User: The target is a DUF6881 domain-containing protein from Chitinophaga, and the binder is a nanobody, both numbered sequentially.

Target sequence: MEYLKISWLHRFEDQPIFLYSEIDNQRFENRKIEIYEDGSFGIANCNFHFGGTALSDLVMPEIADISGDKQFFPELITQAEFELIWNQYYYFLS

Starting nanobody: QVQLVETGGGLVQPGGSLRLSCTASGFTISNKAMTWYRQAPGKQRELVAVINNRGGSPNYTDSVRGRFTISRDNTKNMVYLQMNSLKPEDTAVYYCNVLLSASWGQGTQVTVSS

Modelled complex:
């Protein structure tokens, strides 16, 4: 698994400013978190989605390709970092 | 296979209009944010417009705001870009894509002659 944080620099009102993805070895999303400037959020996994967020069924681009668009600032994060953010938002679902 | 096919490009005079179409196959667009990008010769690919799957207003870069309109038809699995008041600076290959997807089409050439 690869864990990715993308900071998206834009002036749009209804697009996320942070995107977190858990990506398998074939580069498909397993879990996703989208965070908006107003503090609203979306989350998704294979069985559940909330807040208008859905897993992509498409291959995620490599970090270098994401960085080719100057609006995106991707960084690899640890599994522990991802789990902390995921648990912060997912706790309403149990 | 995942495929995006852009059509509707061509040669137009400054001030003219074009409507680009994007047909997606191998996946459905209904739950995805869709984008238009463009790439002029010798320049980096740039985001032009974004339309999300939540029913909110589309978003545009400043250079095209007020002139271009992105729209989607989920039942036809299609995305559109209506381009009005075209300028020579809009000359580029235009690509549609799912936001943050590795799969790109061939694009469609738009040429605005001076």
């Amino acid at each position: 698994m690869e864990y990715l944080k993308i900071s998206w620099l834009h002036r749009f009102e209804d697009q996320p400013i942070f995107l977190y993805s858990e990506i398998d070895n074939q580069r498909f999303e397993n879990r996703k978190i989208e965070i908006y400037e107003d503090g609203s959020f979306g989350i998704a996994n294979c069985n559940f989605h909330f807040g208008g967020t859905a897993l992509s069924d498409l291959v995620m681009p490599e970090i270098a390709d994401i960085s080719g668009d100057k609006q995106f600032f991707p960084e690899l994060i640890t599994q522990a970092e991802f789990e902390l953010i995921w648990n912060q938002y997912y706790y309403f679902l149990s | 296979q995942v495929q995006l096919v852009e059509t509707g490009g061509g040669l137009v005079q400054p001030g003219g209009s074009l409507r680009l179409s994007c047909t997606a196959s191998g996946f459905t667009i209904s739950n995805k944010a869709m984008t238009w990008y463009r790439q002029a010769p010798g320049k980096q690919r740039e985001l032009v417009a974004v339309i999300n799957n939540r029913g909110g207003s589309p978003n545009y870069t400043d250079s095209v705001r007020g002139r271009f309109t992105i729209s989607r038809d989920n039942t036809k699995n299609m995305v559109y870009l209506q381009m009005n008041s075209l300028k020579p600076e809009d000359t580029a290959v235009y690509y549609c894509n799912v936001l943050l997807s590795a799969s790109w089409g061939q694009g469609t050439q738009v040429t605005v002659s001076s």

Model: All structures and outcomes here are computed predictions of the interface, not measurements.

User: With G55N in the nanobody's CDR2, is binding tightened or loosened?

Model: Tightened, going by the prediction. Glycine makes no steady contact, and asparagine only grazes target D14, so the benefit is probably indirect. Binder S57 now packs against D14 and hydrogen-bonds to it, while binder N52 and N59 each give up a hydrogen bond to that residue. Binder R54 also settles against target Y36. This mutant becomes the template.

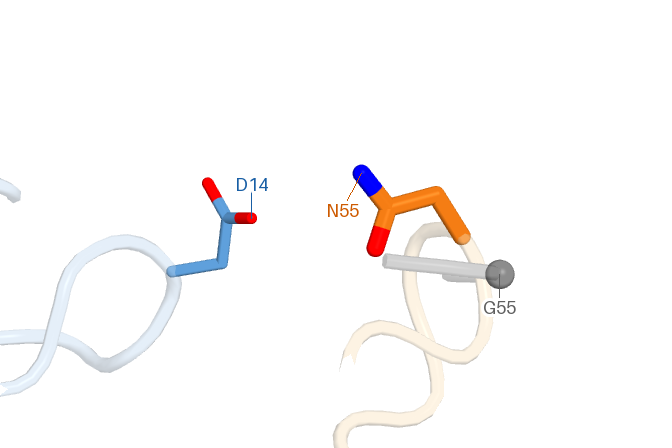
G55N beside target D14, with the old side chain in gray, the new one in orange and the target's residues in blue. These views use one predicted model apiece and draw its polar contacts as dashes; the text follows the consensus of the predictions, so the two can differ.

User: Characterise the binding outcome of K32L, in CDR1.

Model: Improved binding is predicted. Lysine forms a salt bridge with target D57 and rests on target L58. Leucine gives up both and lies against target S56, while binder S101 picks up contact with L58. The salt bridge seems dispensable, perhaps because exposed charges are already well served by water. K32L joins the template.

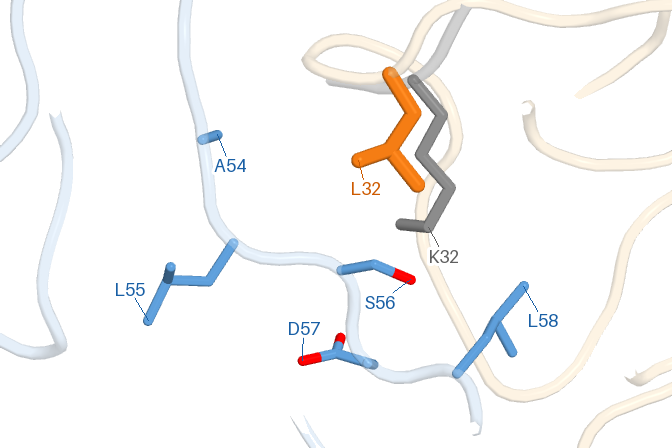
K32L alongside target S56, D57 and L58.

User: Is complex formation favoured or disfavoured by V98N, in CDR3?

Model: Strongly disfavoured in the model. Both residues touch target L58, and binder L99 even gains contact with target F72. The likely cost is putting a polar amide against a leucine, where it sheds water without finding a hydrogen-bond partner on the target. V98 stays.

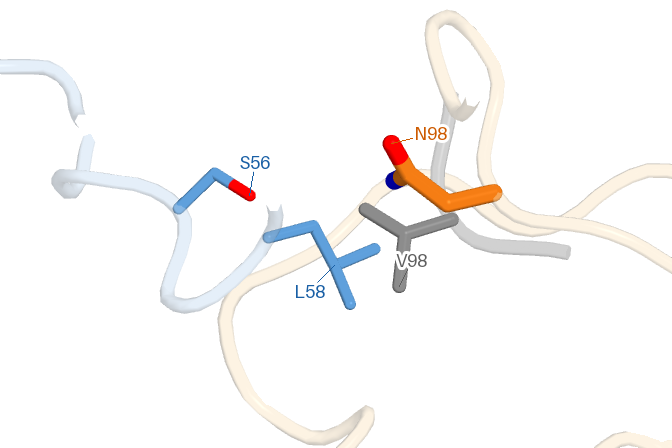
V98N near target S56 and L58.

User: I'm tempted to drop N59I, in CDR2, from the panel. Would that mean missing a better binder?

Model: No, drop it; predicted binding declines sharply. Asparagine lies against target F12 and hydrogen-bonds to the backbone of target E13. Isoleucine cannot make that bond, and its branched shape may fit poorly, but the mutant has no reliable pose in which to check this.

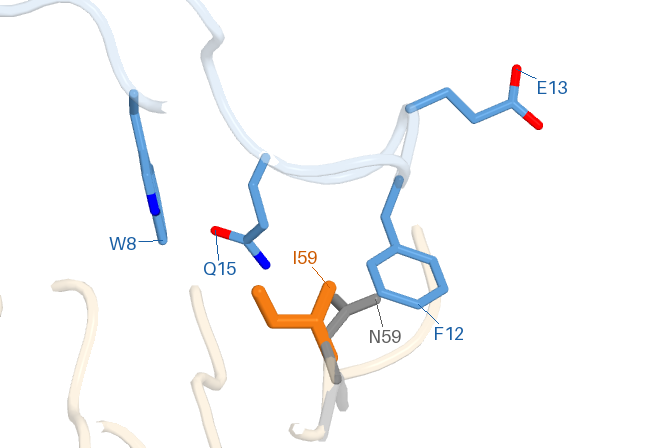
N59I with target W8, F12, E13 and Q15.

User: With R54E in CDR2 and L100P in CDR3 together, is binding tightened or loosened?

Model: Greatly loosened, by the look of the prediction. In the template, R54 rests on target Y36 and G52 and hydrogen-bonds to the backbone of target G51, while L100 meets the hydrophobic target residues I6 and F72. The mutant cannot be placed with confidence. Reversing a charge or constraining CDR3 with proline could each do harm, and this pair cannot separate them. Neither is kept.

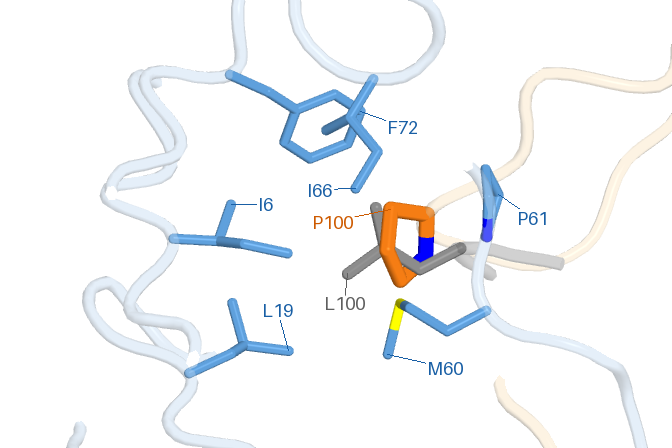
L100P among target I6, P61, I66 and F72.

User: Characterise the binding outcome of N31V, in CDR1.

Model: Impaired binding, as computed. Valine sits against target A54 just as asparagine does, so the contacts don't explain the decline. The template keeps N31.

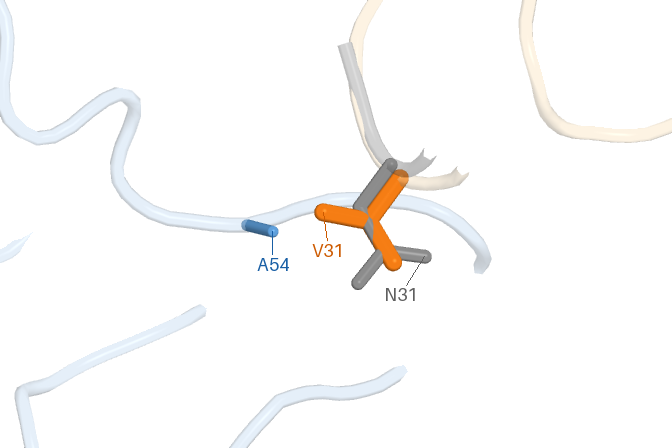
N31V next to target A54.

User: Is complex formation favoured or disfavoured by P58A in CDR2 plus S101G in CDR3?

Model: Neither; predicted formation is about the same. Binder position 58 has no steady contact with either residue. S101 leans on target L58, whereas glycine just brushes target P61, and binder A102 loses its packing and backbone hydrogen bond with target V59. New packing of binder Y37 on target D69 and binder L99 on target F72 may compensate. The template is unchanged.

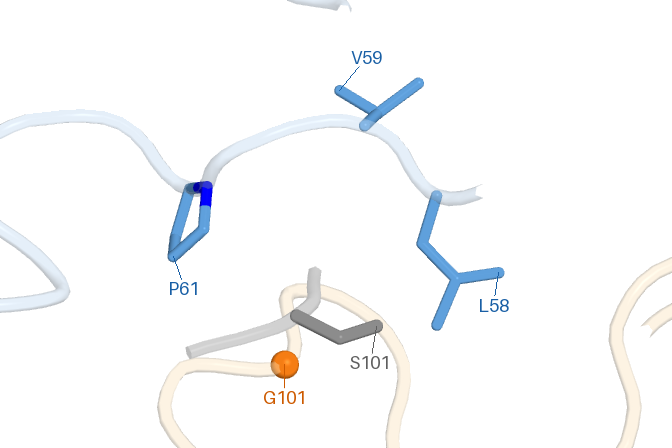
S101G near target L58, V59 and P61.

User: I'm tempted to drop R54D. Would I miss a better binder?

Model: No, the model has it binding far more weakly. The short aspartate hardly reaches target G52 and loses arginine's contacts with target Y36 and G51. Binder A102 also slips off target V59, and a new hydrogen bond from binder N52 to target Q15 doesn't make up the difference. Lost reach and a negative charge on an acidic target could both contribute. R54 stays.

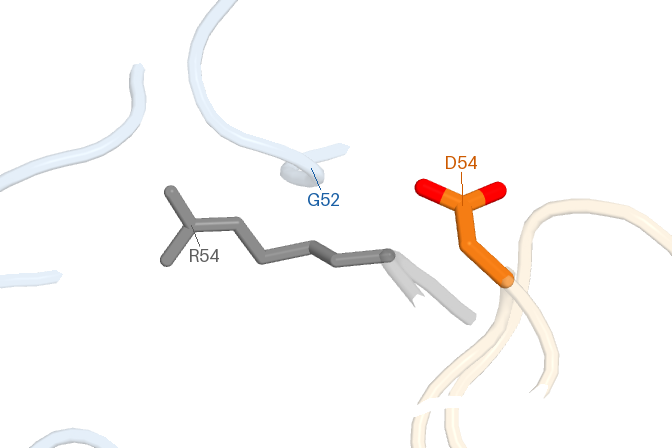
R54D near target G52, with the old binder laid onto the new pose.

User: With L32Q and N59S together, is binding tightened or loosened?

Model: Tightened, the prediction suggests. Glutamine keeps leucine's packing on target S56 and adds hydrogen bonds to S56 and target D57. Serine stays on target F12 and trades the bond to the E13 backbone for packing and a hydrogen bond with target Q15, which the backbone of binder S57 now bonds to as well.

CDR3 shifts too: L99 and A102 gain target F72 and D65, while its contacts from S101 to target L58 and from A102 to target V59 disappear. The new polar pairings plausibly help, though this mutant alone cannot divide the credit. Both swaps enter the template.

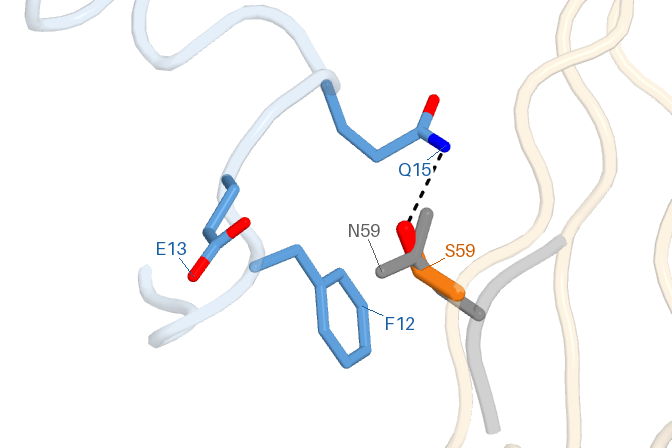
N59S beside target F12, E13 and Q15.

User: Characterise the binding outcome of R54E on its own.

Model: Impaired binding is expected. In this template, arginine forms a salt bridge with target D14, hydrogen-bonds to target S40 and the G51 backbone, and packs on Y36 and G52. Of these partners, glutamate holds only G52, through packing and a backbone hydrogen bond. Despite some gains elsewhere, binder S57 loses its packing on D14 and its bond to target Q15, and binder N31 leaves target A54. Arginine seems to help steady its surroundings, and it stays.

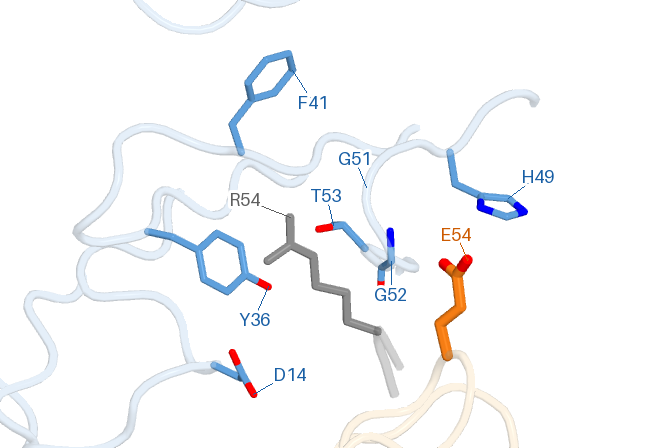
R54E with target D14, Y36, G51 and G52.

User: Is complex formation favoured or disfavoured by Q32H?

Model: Favoured, according to the model. Histidine gives up glutamine's hydrogen bond to target S56 but still packs there, keeps the bond to target D57 and adds packing on target L58. Its ring offers both a flat surface and polar nitrogens, which probably suits this mixed stretch of loop. H32 goes into the template.

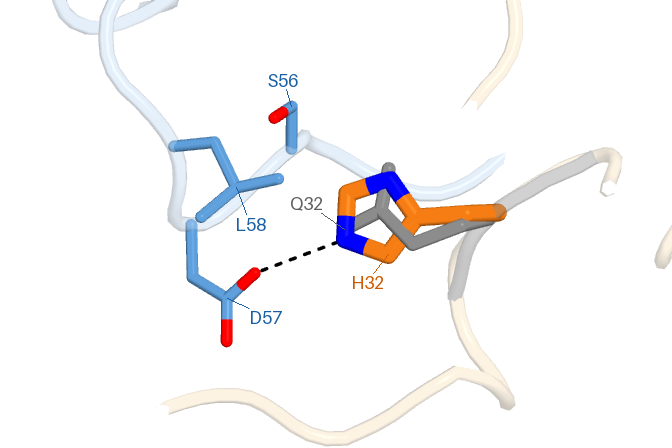
Q32H against target S56, D57 and L58.

User: I'm tempted to drop the reversion S59N. Would that mean missing a better binder?

Model: No, drop it; computed binding declines. Asparagine packs on target F12 and Q15 and hydrogen-bonds to Q15 just as serine does, so the contacts give no reason, though the smaller residue may fit more easily. This does isolate serine as the preferred of the two, and it stays.

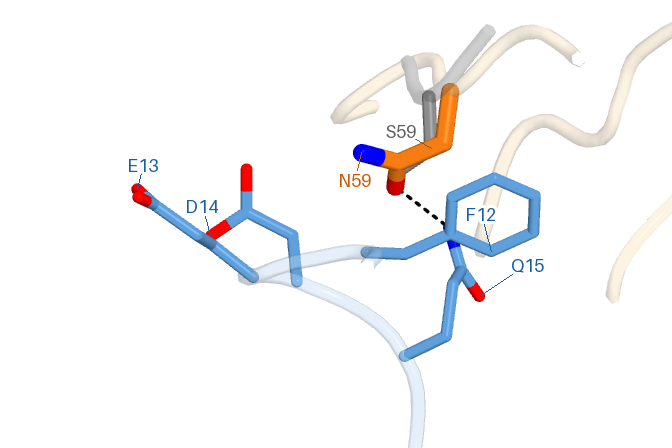
S59N beside target F12 and Q15.

User: With N31S, is binding tightened or loosened?

Model: Seemingly neither, in the prediction. Asparagine's packing on target A54 gives way to glancing contact with target A54, L55 and D57. That packing appears to matter little, and with nothing gained the template retains N31.

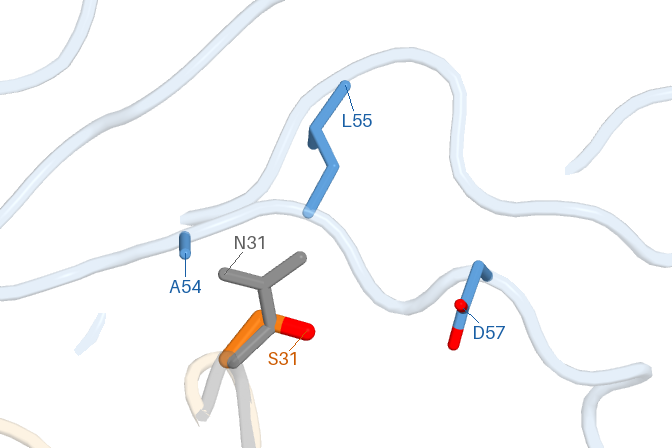
N31S near target A54, L55 and D57.

User: Characterise the binding outcome of S59Q.

Model: Severely impaired binding is predicted. Glutamine still lies on target F12 and Q15, but its hydrogen bond goes to the target's E13 backbone instead of Q15. Binder S57 also loses its bond to Q15, and binder Y37 its packing on target D69. The longer side chain probably disturbs a snug arrangement, so S59 remains.

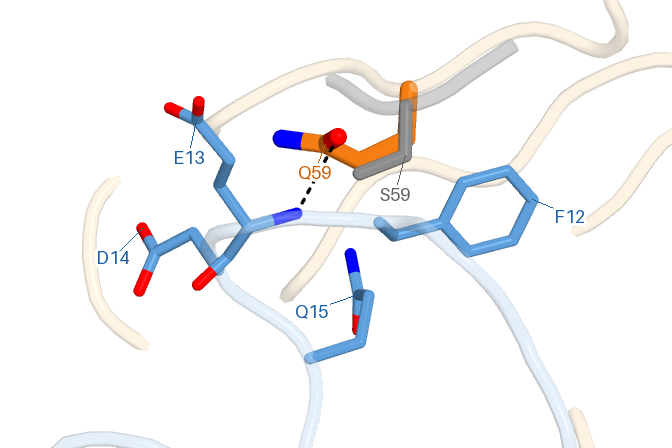
S59Q with target F12, E13 and Q15.

User: Is complex formation favoured or disfavoured by R54V?

Model: Heavily disfavoured, as modelled. Valine keeps the contact with target G52 but loses arginine's packing on Y36 and its hydrogen bonds to S40 and G51. Binder S57 and S59 each lose a contact with target Q15 too. As valine is neutral, negative charge cannot be the whole problem at this position; reach and hydrogen bonding likely matter as well. The swap is not kept.

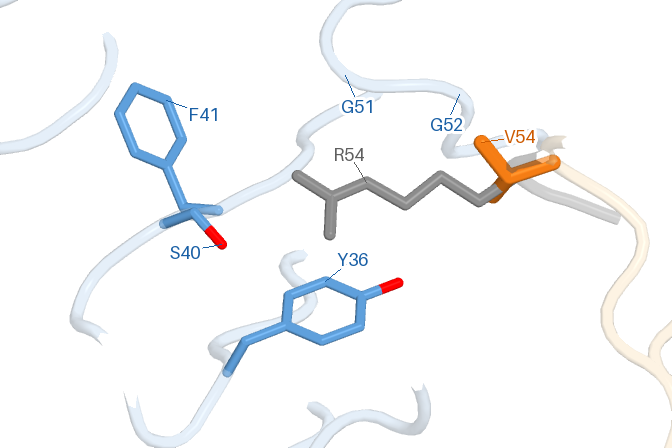
R54V near target Y36, S40, G51 and G52.

User: I'm tempted to drop R54Y. Would I miss a better binder?

Model: No, predicted binding falls. Tyrosine is large, yet of arginine's partners it too keeps only target G52. Binder S57 and S59 lose their hydrogen bonds to target Q15, and binder V2 leaves target L58. Bulk apparently cannot replace a flexible chain tipped with several hydrogen-bond donors, so R54 stays.

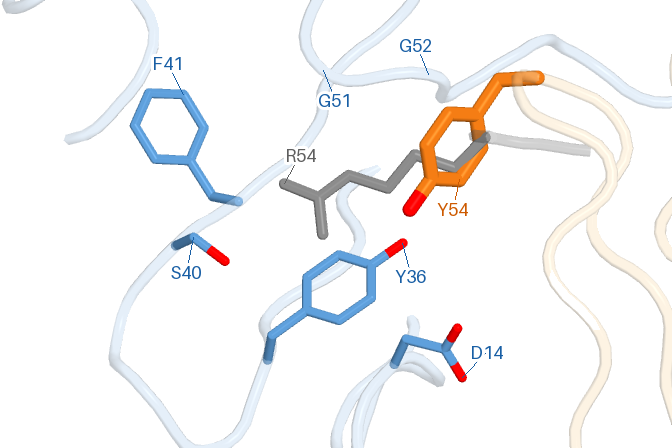
R54Y among target Y36, S40, G51 and G52.

User: With S59K, is binding tightened or loosened?

Model: Much loosened, by the look of the model. Serine tucks against target F12 and Q15 and hydrogen-bonds to Q15, whereas the lysine mutant yields no trustworthy pose. Although the acidic target residues E13 and D14 are nearby, lysine is probably too large, in keeping with the other swaps here. The template keeps S59.

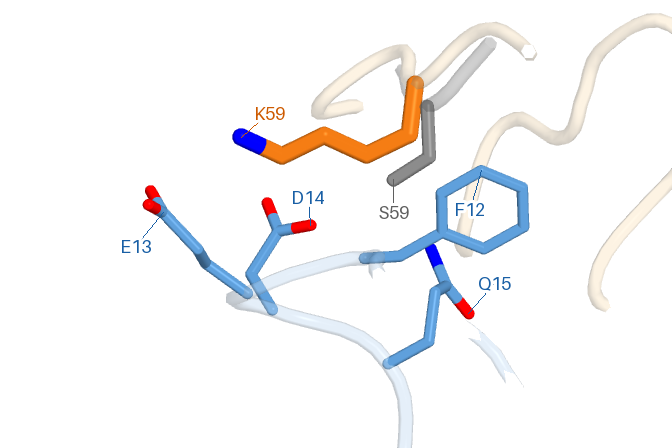
S59K with target F12, E13, D14 and Q15.

User: Which design comes out best, and what does this target want from a binder?

Model: The best carries K32H, G55N and N59S relative to the start. It is predicted to bind far better, with a confidently modelled interface.

Final nanobody: QVQLVETGGGLVQPGGSLRLSCTASGFTISNHAMTWYRQAPGKQRELVAVINNRNGSPSYTDSVRGRFTISRDNTKNMVYLQMNSLKPEDTAVYYCNVLLSASWGQGTQVTVSS

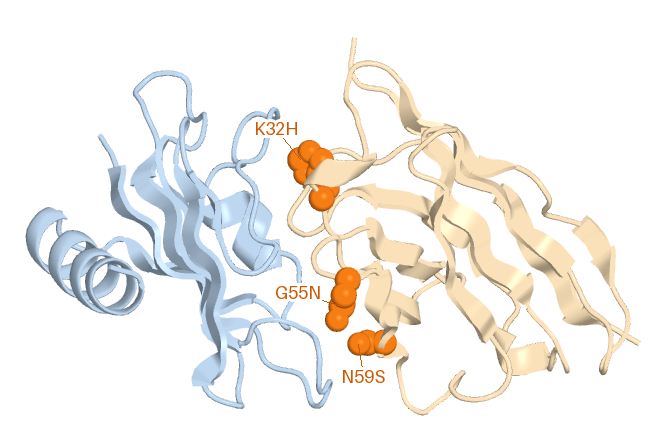
The whole final complex, with the target in pale blue, the binder in pale orange and side chains that differ from the start as orange spheres.

The predictions favour hydrophobic cover for the target's nonpolar surface. Binder V2, F27 and V98 gather around target L58, while binder L47, V50, L99 and L100 collectively cover target I6, W8, F12 and F72. Of these, only position 98 is tested alone, and there valine is much preferred to asparagine.

In CDR2, they favour arginine at 54, reaching target Y36, S40 and G51, and a small polar serine at 59, against target F12 and Q15. Asparagine at 55 seems to help indirectly, with binder S57 engaging target D14. In CDR1, histidine at 32 combines packing on target S56 and L58 with a hydrogen bond to D57, with no need for a salt bridge.

The predictions weigh against acidic, short hydrophobic or aromatic replacements at binder position 54, anything larger than serine at 59, a polar amide at 98, and valine at 31, where serine is tolerated.